# Swapping residues in a nanobody against a bacterial lipoprotein

The target is a lipoprotein from Gammaproteobacteria, or possibly one domain of it: MRPLTIDLHRLEYALDGRDTAEYYLDLENGEIRAVFPGEPAPGVMEKYDVQQDRYLQIEPLELAQSIAMREAFLFTQHDPIAHAVLSNALNGRKPLRTFDFKLEDFPETREAWLRYQTVQLREYAISWLHDNDLEPAGR

The starting nanobody, numbered sequentially along its chain, is: QVQLVETGGGLVQPGGSLRLSCTASGFIGPYRAMTWYRQAPGKQRELVAVIQSSRNNTNYTDSVRGRFTISRDNTKNMVYLQMNSLKPEDTAVYYCNVGFNTSWGQGTQVTVSS

In silico complex, binder last:
């Protein structure tokens, strides 16, 4: 398998599931394409179904995974007030949105979360590449 | 998805020790957080310990602090839980996880009989 030049930041964004777009990795050139609601998936418009093997869908983290990541992060934190408030946010309605909103009250915890999330998403992206028999060229 | 296999559980007397092992399939980088959970009958699964990286970034739930030690061996794709001074309330099925994986192993039963 030849190496692909894959933008790890775009892969991390796609895996995080921040928007309504679906993301596809082009296995010929390493580019990541966004497909917004109402657009056809890559390769669907081809006369032959041969192009289905060209594109690999990047499945984002499920809600349960995103919650679990935040729970593990909070378990590392030693501020009992931040821990209690943020844990309660994760157990309520719209847990990710509420978590982000409440983080504004805890600037040091917020900075720690952003660093933690970045590391975990990068590690997950690398694992995702390995699970799909891909080795990025290192860009 | 990473596949997880937990081993090392068993029946032990109060005050005893057990060492749980978790083998993860696939590639797990050195900075991926790894966790142990436990689930007692009729209760929800709870976090027990976390290790954020290969060294010194560990934490524990209060009920096991000082008695349990989480560690990892990145060369073997393994995470461990050393459990000392076991109590009947530690009785549970123990599960590992690698970060935020939603697939769970079968777990390993720990029973501390009084």

All structures and binding effects here are computed, not measured, and reflect how a prediction model judges the interface.

## 1. What happens with glycine 29 to arginine, proline 30 to leucine and phenylalanine 100 to leucine?

In the nanobody's CDR1 loop, Gly29 and Pro30 only graze the target's Glu123. In CDR3, Phe100 nestles among target Leu61, Gln65, Ala68, Met69 and Tyr124.

The mutant is predicted to weaken binding greatly, so the starting design remains the parent sequence, the one that receives the next swaps. No reliable complex emerges. Leucine may underfill the ring's largely hydrophobic site, but the CDR1 swaps could also be responsible.

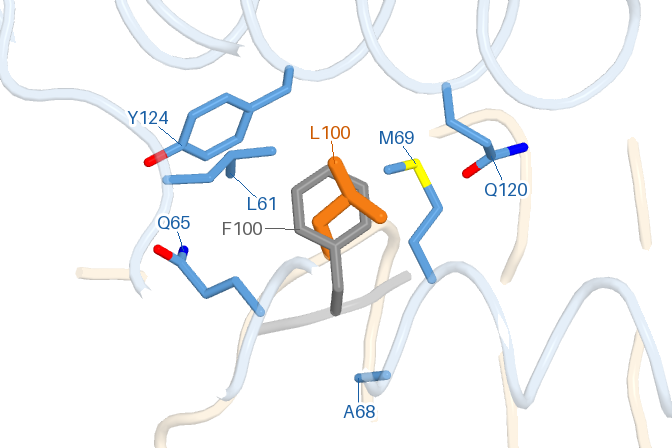
Phenylalanine 100 to leucine near target Leu61, Met69 and Tyr124, with the old side chain gray, the new one orange and target residues blue. In every panel, a dashed line is a polar contact in that particular model; the text follows the consensus of the predictions, so the two can differ.

## 2. How do glycine 29 to proline, tyrosine 31 to leucine and threonine 35 to alanine fare?

All are in CDR1. Gly29 brushes target Glu123, and Thr35 brushes target Ala72. Tyr31 lies against Glu123 and hydrogen-bonds through its backbone to target Gln120.

The calculation strongly disfavors this mutant and cannot place it with confidence. Replacing flexible glycine with rigid proline might distort the loop, though no swap is isolated.

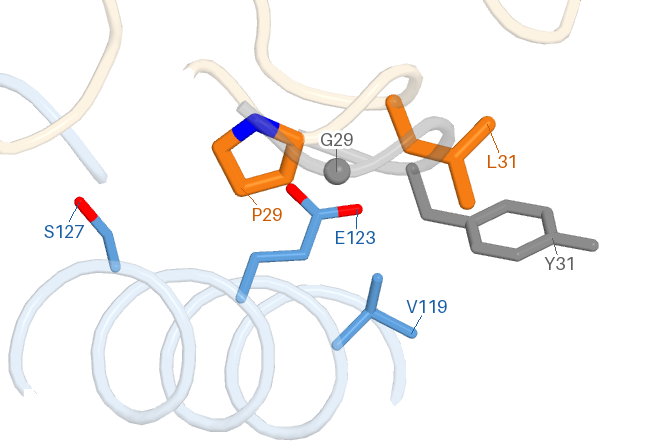
Tyrosine 31 to leucine and glycine 29 to proline, beside target Val119, Glu123 and Ser127.

## 3. What about phenylalanine 27 to histidine and phenylalanine 100 to asparagine?

Phe27, in CDR1, rests on target Ile126 and His130, with a backbone hydrogen bond to target Ser127. Phe100 occupies the patch around target Met69.

Binding is predicted to weaken sharply, and the pose is uncertain. Both swaps put polar groups where oily rings sat, which probably makes burial more costly.

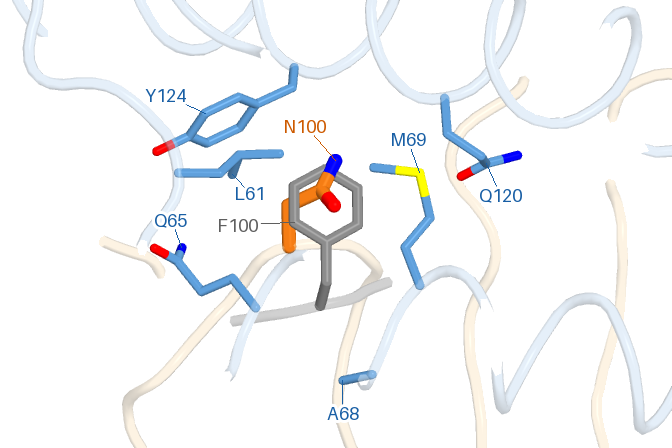
Phenylalanine 100 to asparagine among target Leu61, Gln65, Met69 and Tyr124.

## 4. What comes of glycine 29 to glutamate and tyrosine 31 to tryptophan?

Both CDR1 residues meet target Glu123, Gly29 only lightly, and the Tyr31 backbone bonds to target Gln120.

This pair is heavily disfavored by the calculation, with no dependable placement. Glutamate could repel Glu123, but the earlier mutant with positive arginine also fared poorly, so losing glycine may matter more than charge. Tryptophan's bulk is another possibility.

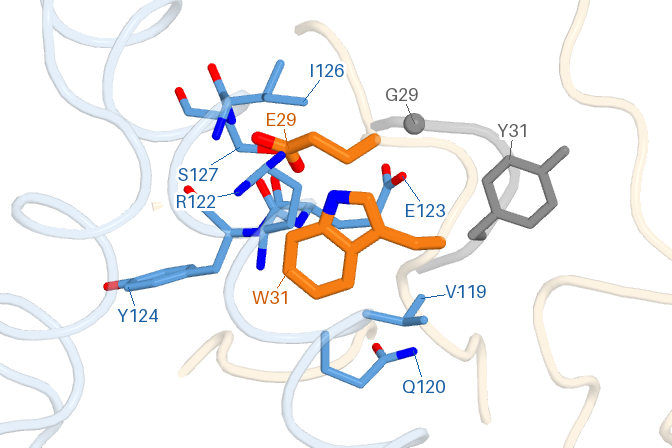
Tyrosine 31 to tryptophan and glycine 29 to glutamate, overlaid on the parent's pose near target Gln120 and Glu123.

## 5. What do glutamine 52 to threonine and threonine 102 to asparagine do?

Gln52, in CDR2, leans on target Thr76 and Tyr116. Thr102, in CDR3, touches target Gln65.

The mutant is predicted to strengthen binding and becomes the parent sequence. Asn102 keeps the Gln65 contact and adds a hydrogen bond to target Glu62, while the shorter Thr52 only skims its old neighbors. The new bond is a plausible source of the gain, though the swaps come together.

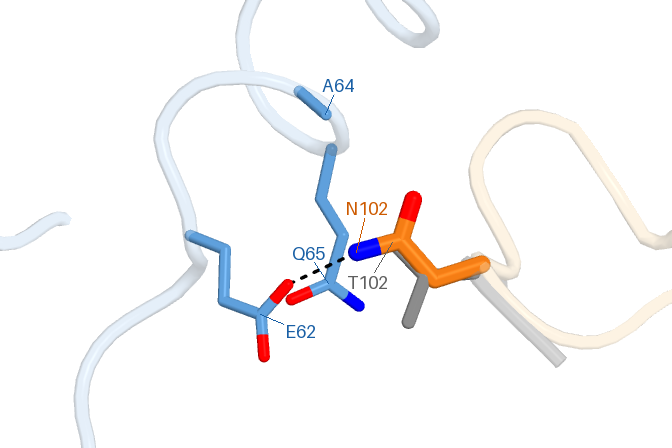
Threonine 102 to asparagine, next to target Glu62, Ala64 and Gln65.

## 6. How does the parent sequence respond to glycine 29 to lysine and phenylalanine 100 to tyrosine?

The Gly29 backbone now hydrogen-bonds to target Glu123, and Phe100 still sits between target Leu61, Met69 and Tyr124.

A large loss of binding is predicted, and the complex is poorly defined. Tyrosine adds only a hydroxyl, so either that site is very selective or the lysine disturbs CDR1.

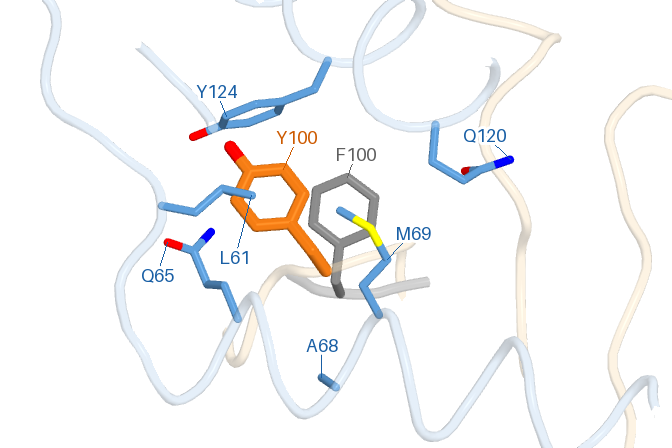
Phenylalanine 100 to tyrosine, overlaid on the parent's pose near target Leu61, Met69 and Tyr124.

## 7. What follows from phenylalanine 27 to histidine, isoleucine 28 to serine and phenylalanine 100 to serine?

Phe27 covers target Ile126 and His130, its neighbor Ile28 glances off target Ser127, and Phe100 fills the Met69 patch.

The calculation rates this far below the parent sequence and finds no convincing pose. Every swap removes hydrophobic surface, and serine would probably leave the ring's site mostly empty.

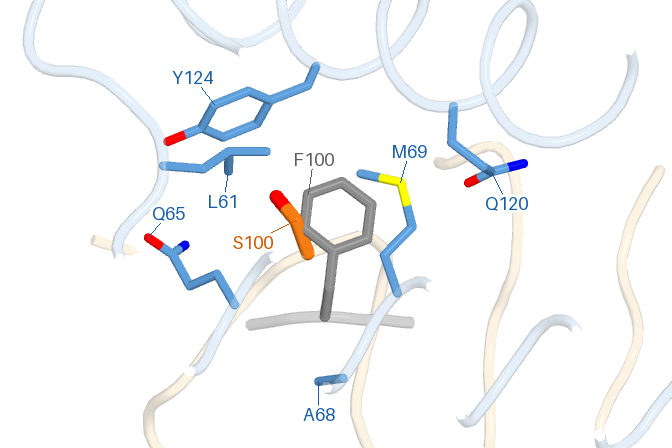
Phenylalanine 100 to serine, surrounded by target Gln65, Ala68, Met69 and Tyr124.

## 8. How about glycine 29 to leucine, tyrosine 31 to leucine and asparagine 102 to lysine?

Gly29 and Tyr31 make backbone hydrogen bonds to target Glu123 and Gln120, respectively. Asn102 bonds to target Glu62.

This mutant is predicted to weaken binding and is set aside. Leu29 touches target Glu123 and Ile126 but loses glycine's hydrogen bond. Leu31 reaches target Val119, with backbone bonds to Gln120 and Glu123, and Lys102 forms a salt bridge with Glu62. These mostly attractive contacts do not explain the decline, although strain from replacing glycine might.

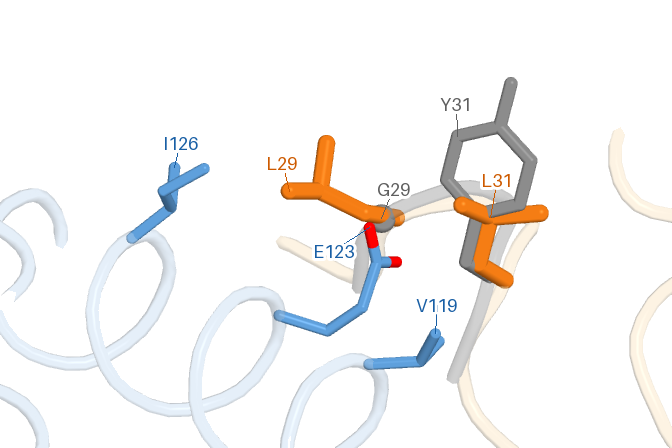
Tyrosine 31 to leucine and glycine 29 to leucine, against target Val119, Glu123 and Ile126.

## 9. What is the effect of tyrosine 31 to serine and arginine 32 to methionine?

These CDR1 neighbors both lie on target Glu123.

Predicted binding is about unchanged, and the parent sequence stays. Ser31 keeps the backbone bond to target Gln120 and adds hydrogen bonding to Glu123, which Met32 also touches. Elsewhere, the nanobody's Val50 leaves target Thr76, and Phe100 trades target Leu61 and Gln65 for Ala72. Gains and losses may cancel, and neither the tyrosine ring nor the arginine charge seems essential.

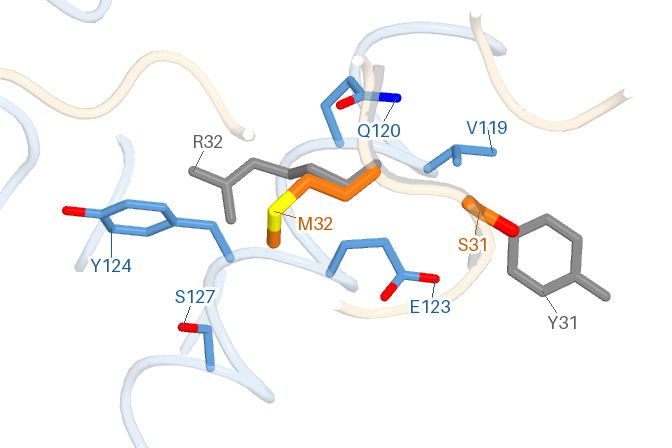
Tyrosine 31 to serine and arginine 32 to methionine, near target Gln120, Glu123 and Ser127.

## 10. What results from glycine 29 to leucine, asparagine 59 to histidine and glycine 99 to threonine?

Gly29 bonds to target Glu123, and Asn59, in CDR2, bonds to the backbone of target Phe75. Gly99, in CDR3, makes faint contact with target Ala68, Met69 and Ala72.

The mutant is strongly disfavored by the calculation, and its position is unresolved. Leu29 allowed a pose in mutant 8, which suggests the other swaps contribute. Threonine, for instance, may crowd the helix beside Gly99.

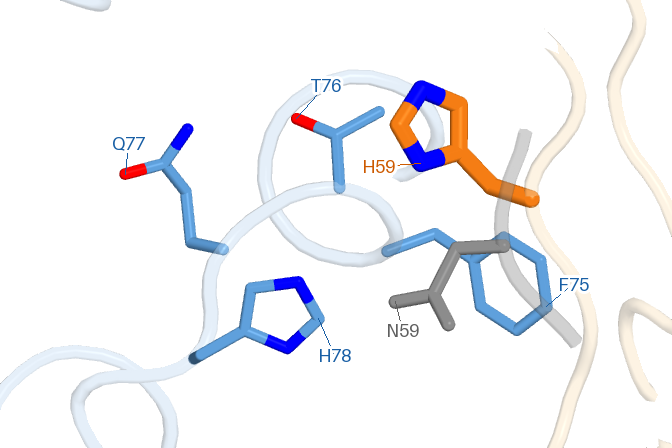
Asparagine 59 to histidine, alongside target Phe75, Thr76, Gln77 and His78.

## 11. How do glycine 29 to leucine, tyrosine 31 to isoleucine and arginine 32 to histidine turn out?

All three original residues contact target Glu123, and Tyr31 also bonds to target Gln120.

Much weaker binding is predicted, without a trustworthy pose. Isoleucine branches close to the backbone and, combined with the loss of glycine, might bend CDR1 away from its hydrogen bonds. The histidine's share is unknown.

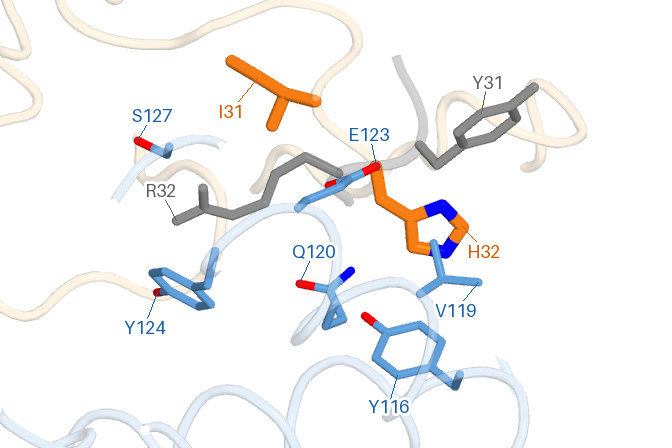
Arginine 32 to histidine and tyrosine 31 to isoleucine, facing target Val119, Gln120 and Glu123.

## 12. What happens with phenylalanine 27 to methionine, arginine 32 to lysine and phenylalanine 100 to isoleucine?

Phe27 rests on target Ile126 and His130, Arg32 on target Glu123, and Phe100 in the Met69 patch.

The calculation disfavors the mutant by a wide margin and settles on no clear complex. These swaps preserve hydrophobicity or charge, so the flat shape of one or both rings may matter.

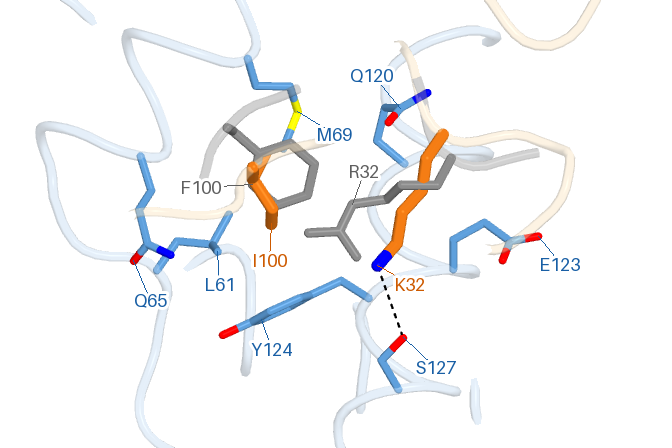
Phenylalanine 100 to isoleucine and arginine 32 to lysine, with target Met69, Glu123 and Tyr124.

## 13. What do tyrosine 31 to leucine, arginine 32 to methionine and asparagine 102 to lysine do?

Tyr31 and Arg32 sit against target Glu123, while Asn102 hydrogen-bonds to target Glu62.

Binding is predicted to strengthen, making this the new parent sequence. Leu31 adds contact with target Val119, Met32 stays on Glu123, and Lys102 forms salt bridges with target Glu59 and Glu62. Phe100 gains target Ser127 but releases Leu61 and Gln65, and the nanobody's Thr61 leaves target Phe75.

Hydrophobic contact and charge pairing probably both help. Mutant 8 shares Leu31 and Lys102, so keeping Gly29, adding Met32, or both must account for the difference.

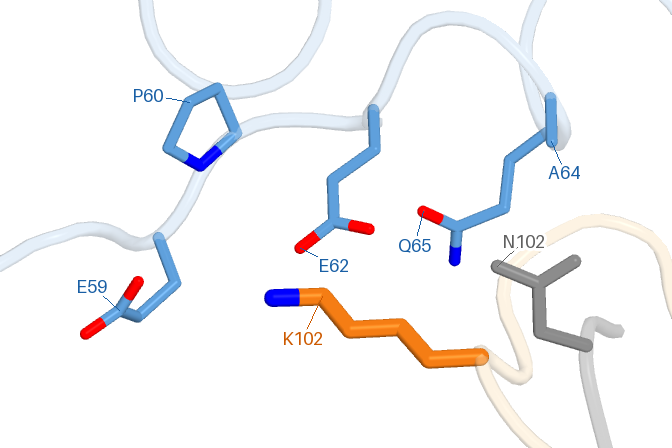
Asparagine 102 to lysine, near target Glu59, Glu62 and Gln65.

## 14. What about phenylalanine 27 to tyrosine, alanine 33 to valine and serine 54 to glutamate?

Phe27 touches target Ile126 and His130. Ala33, also in CDR1, touches target Tyr116 and bonds through its backbone to Gln120. Ser54, in CDR2, has no consistent target partner.

The calculation favors this mutant, which takes over as the parent sequence. Tyr27 keeps the ring contacts and rests on target Ser127, though its backbone bond there is lost. Val33 adds packing against Gln120, and Glu54 finds no steady partner.

Leu31 gains a backbone bond to target Glu123, and Val50 reaches target Ala72. Phe100 exchanges target Tyr124 and Ser127 for Ala68, and Lys102 lets go of target Glu59. A snugger CDR1 may explain the gain, but no single swap can be credited.

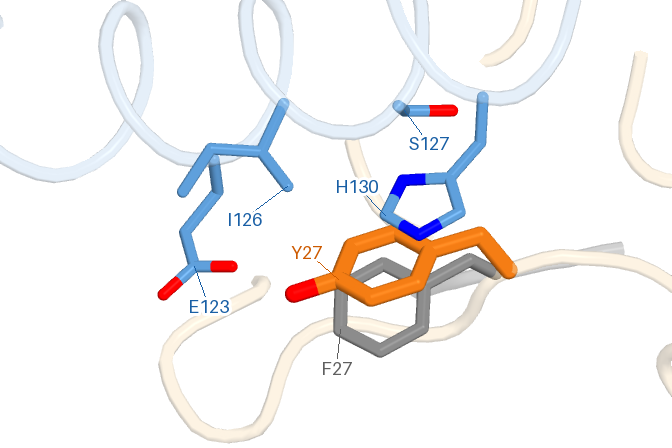
Phenylalanine 27 to tyrosine, against target Ile126, Ser127 and His130.

## 15. How do threonine 52 to serine and asparagine 59 to tyrosine fare?

In CDR2, Thr52 just reaches target Thr76. Asn59 touches target Phe75 and hydrogen-bonds to its backbone.

The calculation sees little difference, so the parent sequence is kept. Ser52 has no lasting contact, and Tyr59 gives up the hydrogen bond while lying across Phe75 and Thr76. The extra packing may offset the lost bond.

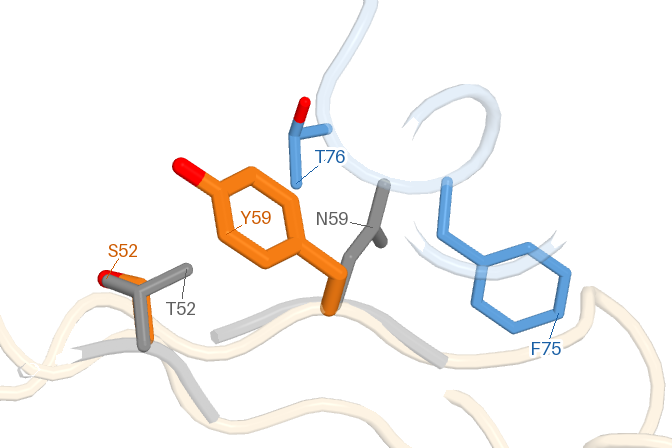
Asparagine 59 to tyrosine and threonine 52 to serine, beside target Phe75 and Thr76.

## 16. What comes of glycine 29 to tyrosine, phenylalanine 100 to serine and lysine 102 to tyrosine?

Gly29 grazes target Glu123. Phe100 contacts target Ala68, Met69, Ala72 and Gln120, with a backbone bond to Gln65, and Lys102 pairs with target Glu62.

The swaps are predicted to weaken binding severely, leaving no credible pose. Removing the glycine, the ring and the charge together probably undermines both loops.

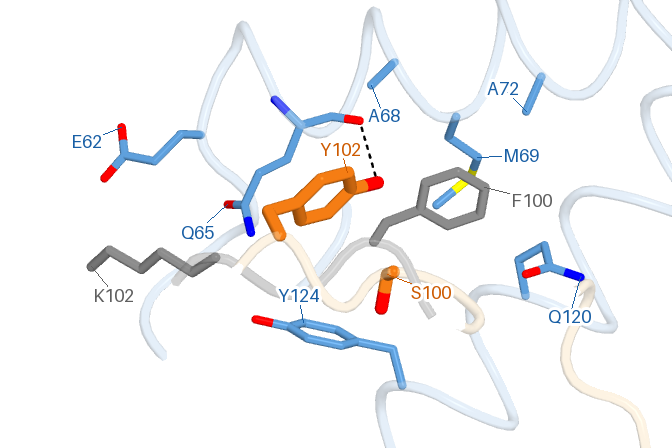
Phenylalanine 100 to serine and lysine 102 to tyrosine, near target Glu62, Gln65 and Met69.

## Which design comes out best?

Mutant 14 has a confidently modelled interface and is predicted to bind far better than the start. It carries Tyr27, Leu31, Met32, Val33, Thr52, Glu54 and Lys102.

Its sequence is: QVQLVETGGGLVQPGGSLRLSCTASGYIGPLMVMTWYRQAPGKQRELVAVITSERNNTNYTDSVRGRFTISRDNTKNMVYLQMNSLKPEDTAVYYCNVGFNKSWGQGTQVTVSS

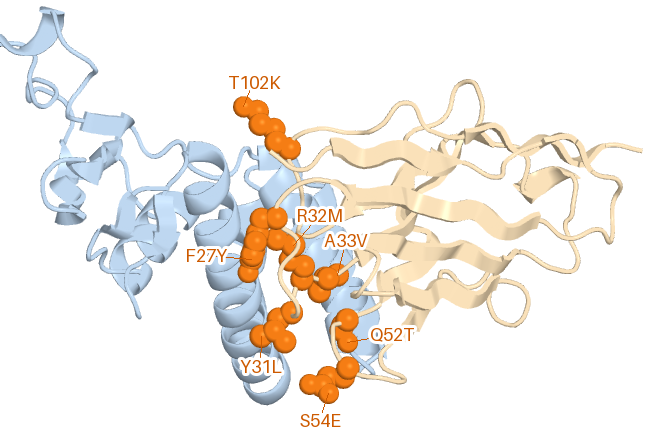
The final complex, with the target pale blue, the nanobody pale orange and side chains that differ from the start as orange spheres.

## What does this target want from a binder?

In CDR3, the predictions favor phenylalanine at position 100, against target Ala68, Met69 and Ala72, and a positive side chain at 102 to meet target Glu62.

In CDR1, they favor phenylalanine or tyrosine at 27, over target Ile126 and His130. Hydrophobic Leu31, Met32 and Val33 suit the helix running from target Tyr116 to Glu123, with backbone hydrogen bonds to Gln120 and Glu123.

The nanobody's Leu47, Val50, Asn59 and Thr61 gather around target Phe75. Position 59 appears to accept either a hydrogen-bonding amide or a tyrosine ring, and a small residue suffices at 52.

The predictions argue against replacing Gly29 or Phe100, or putting histidine or methionine at 27. Every mutant that does so is disfavored, although each also carries other swaps.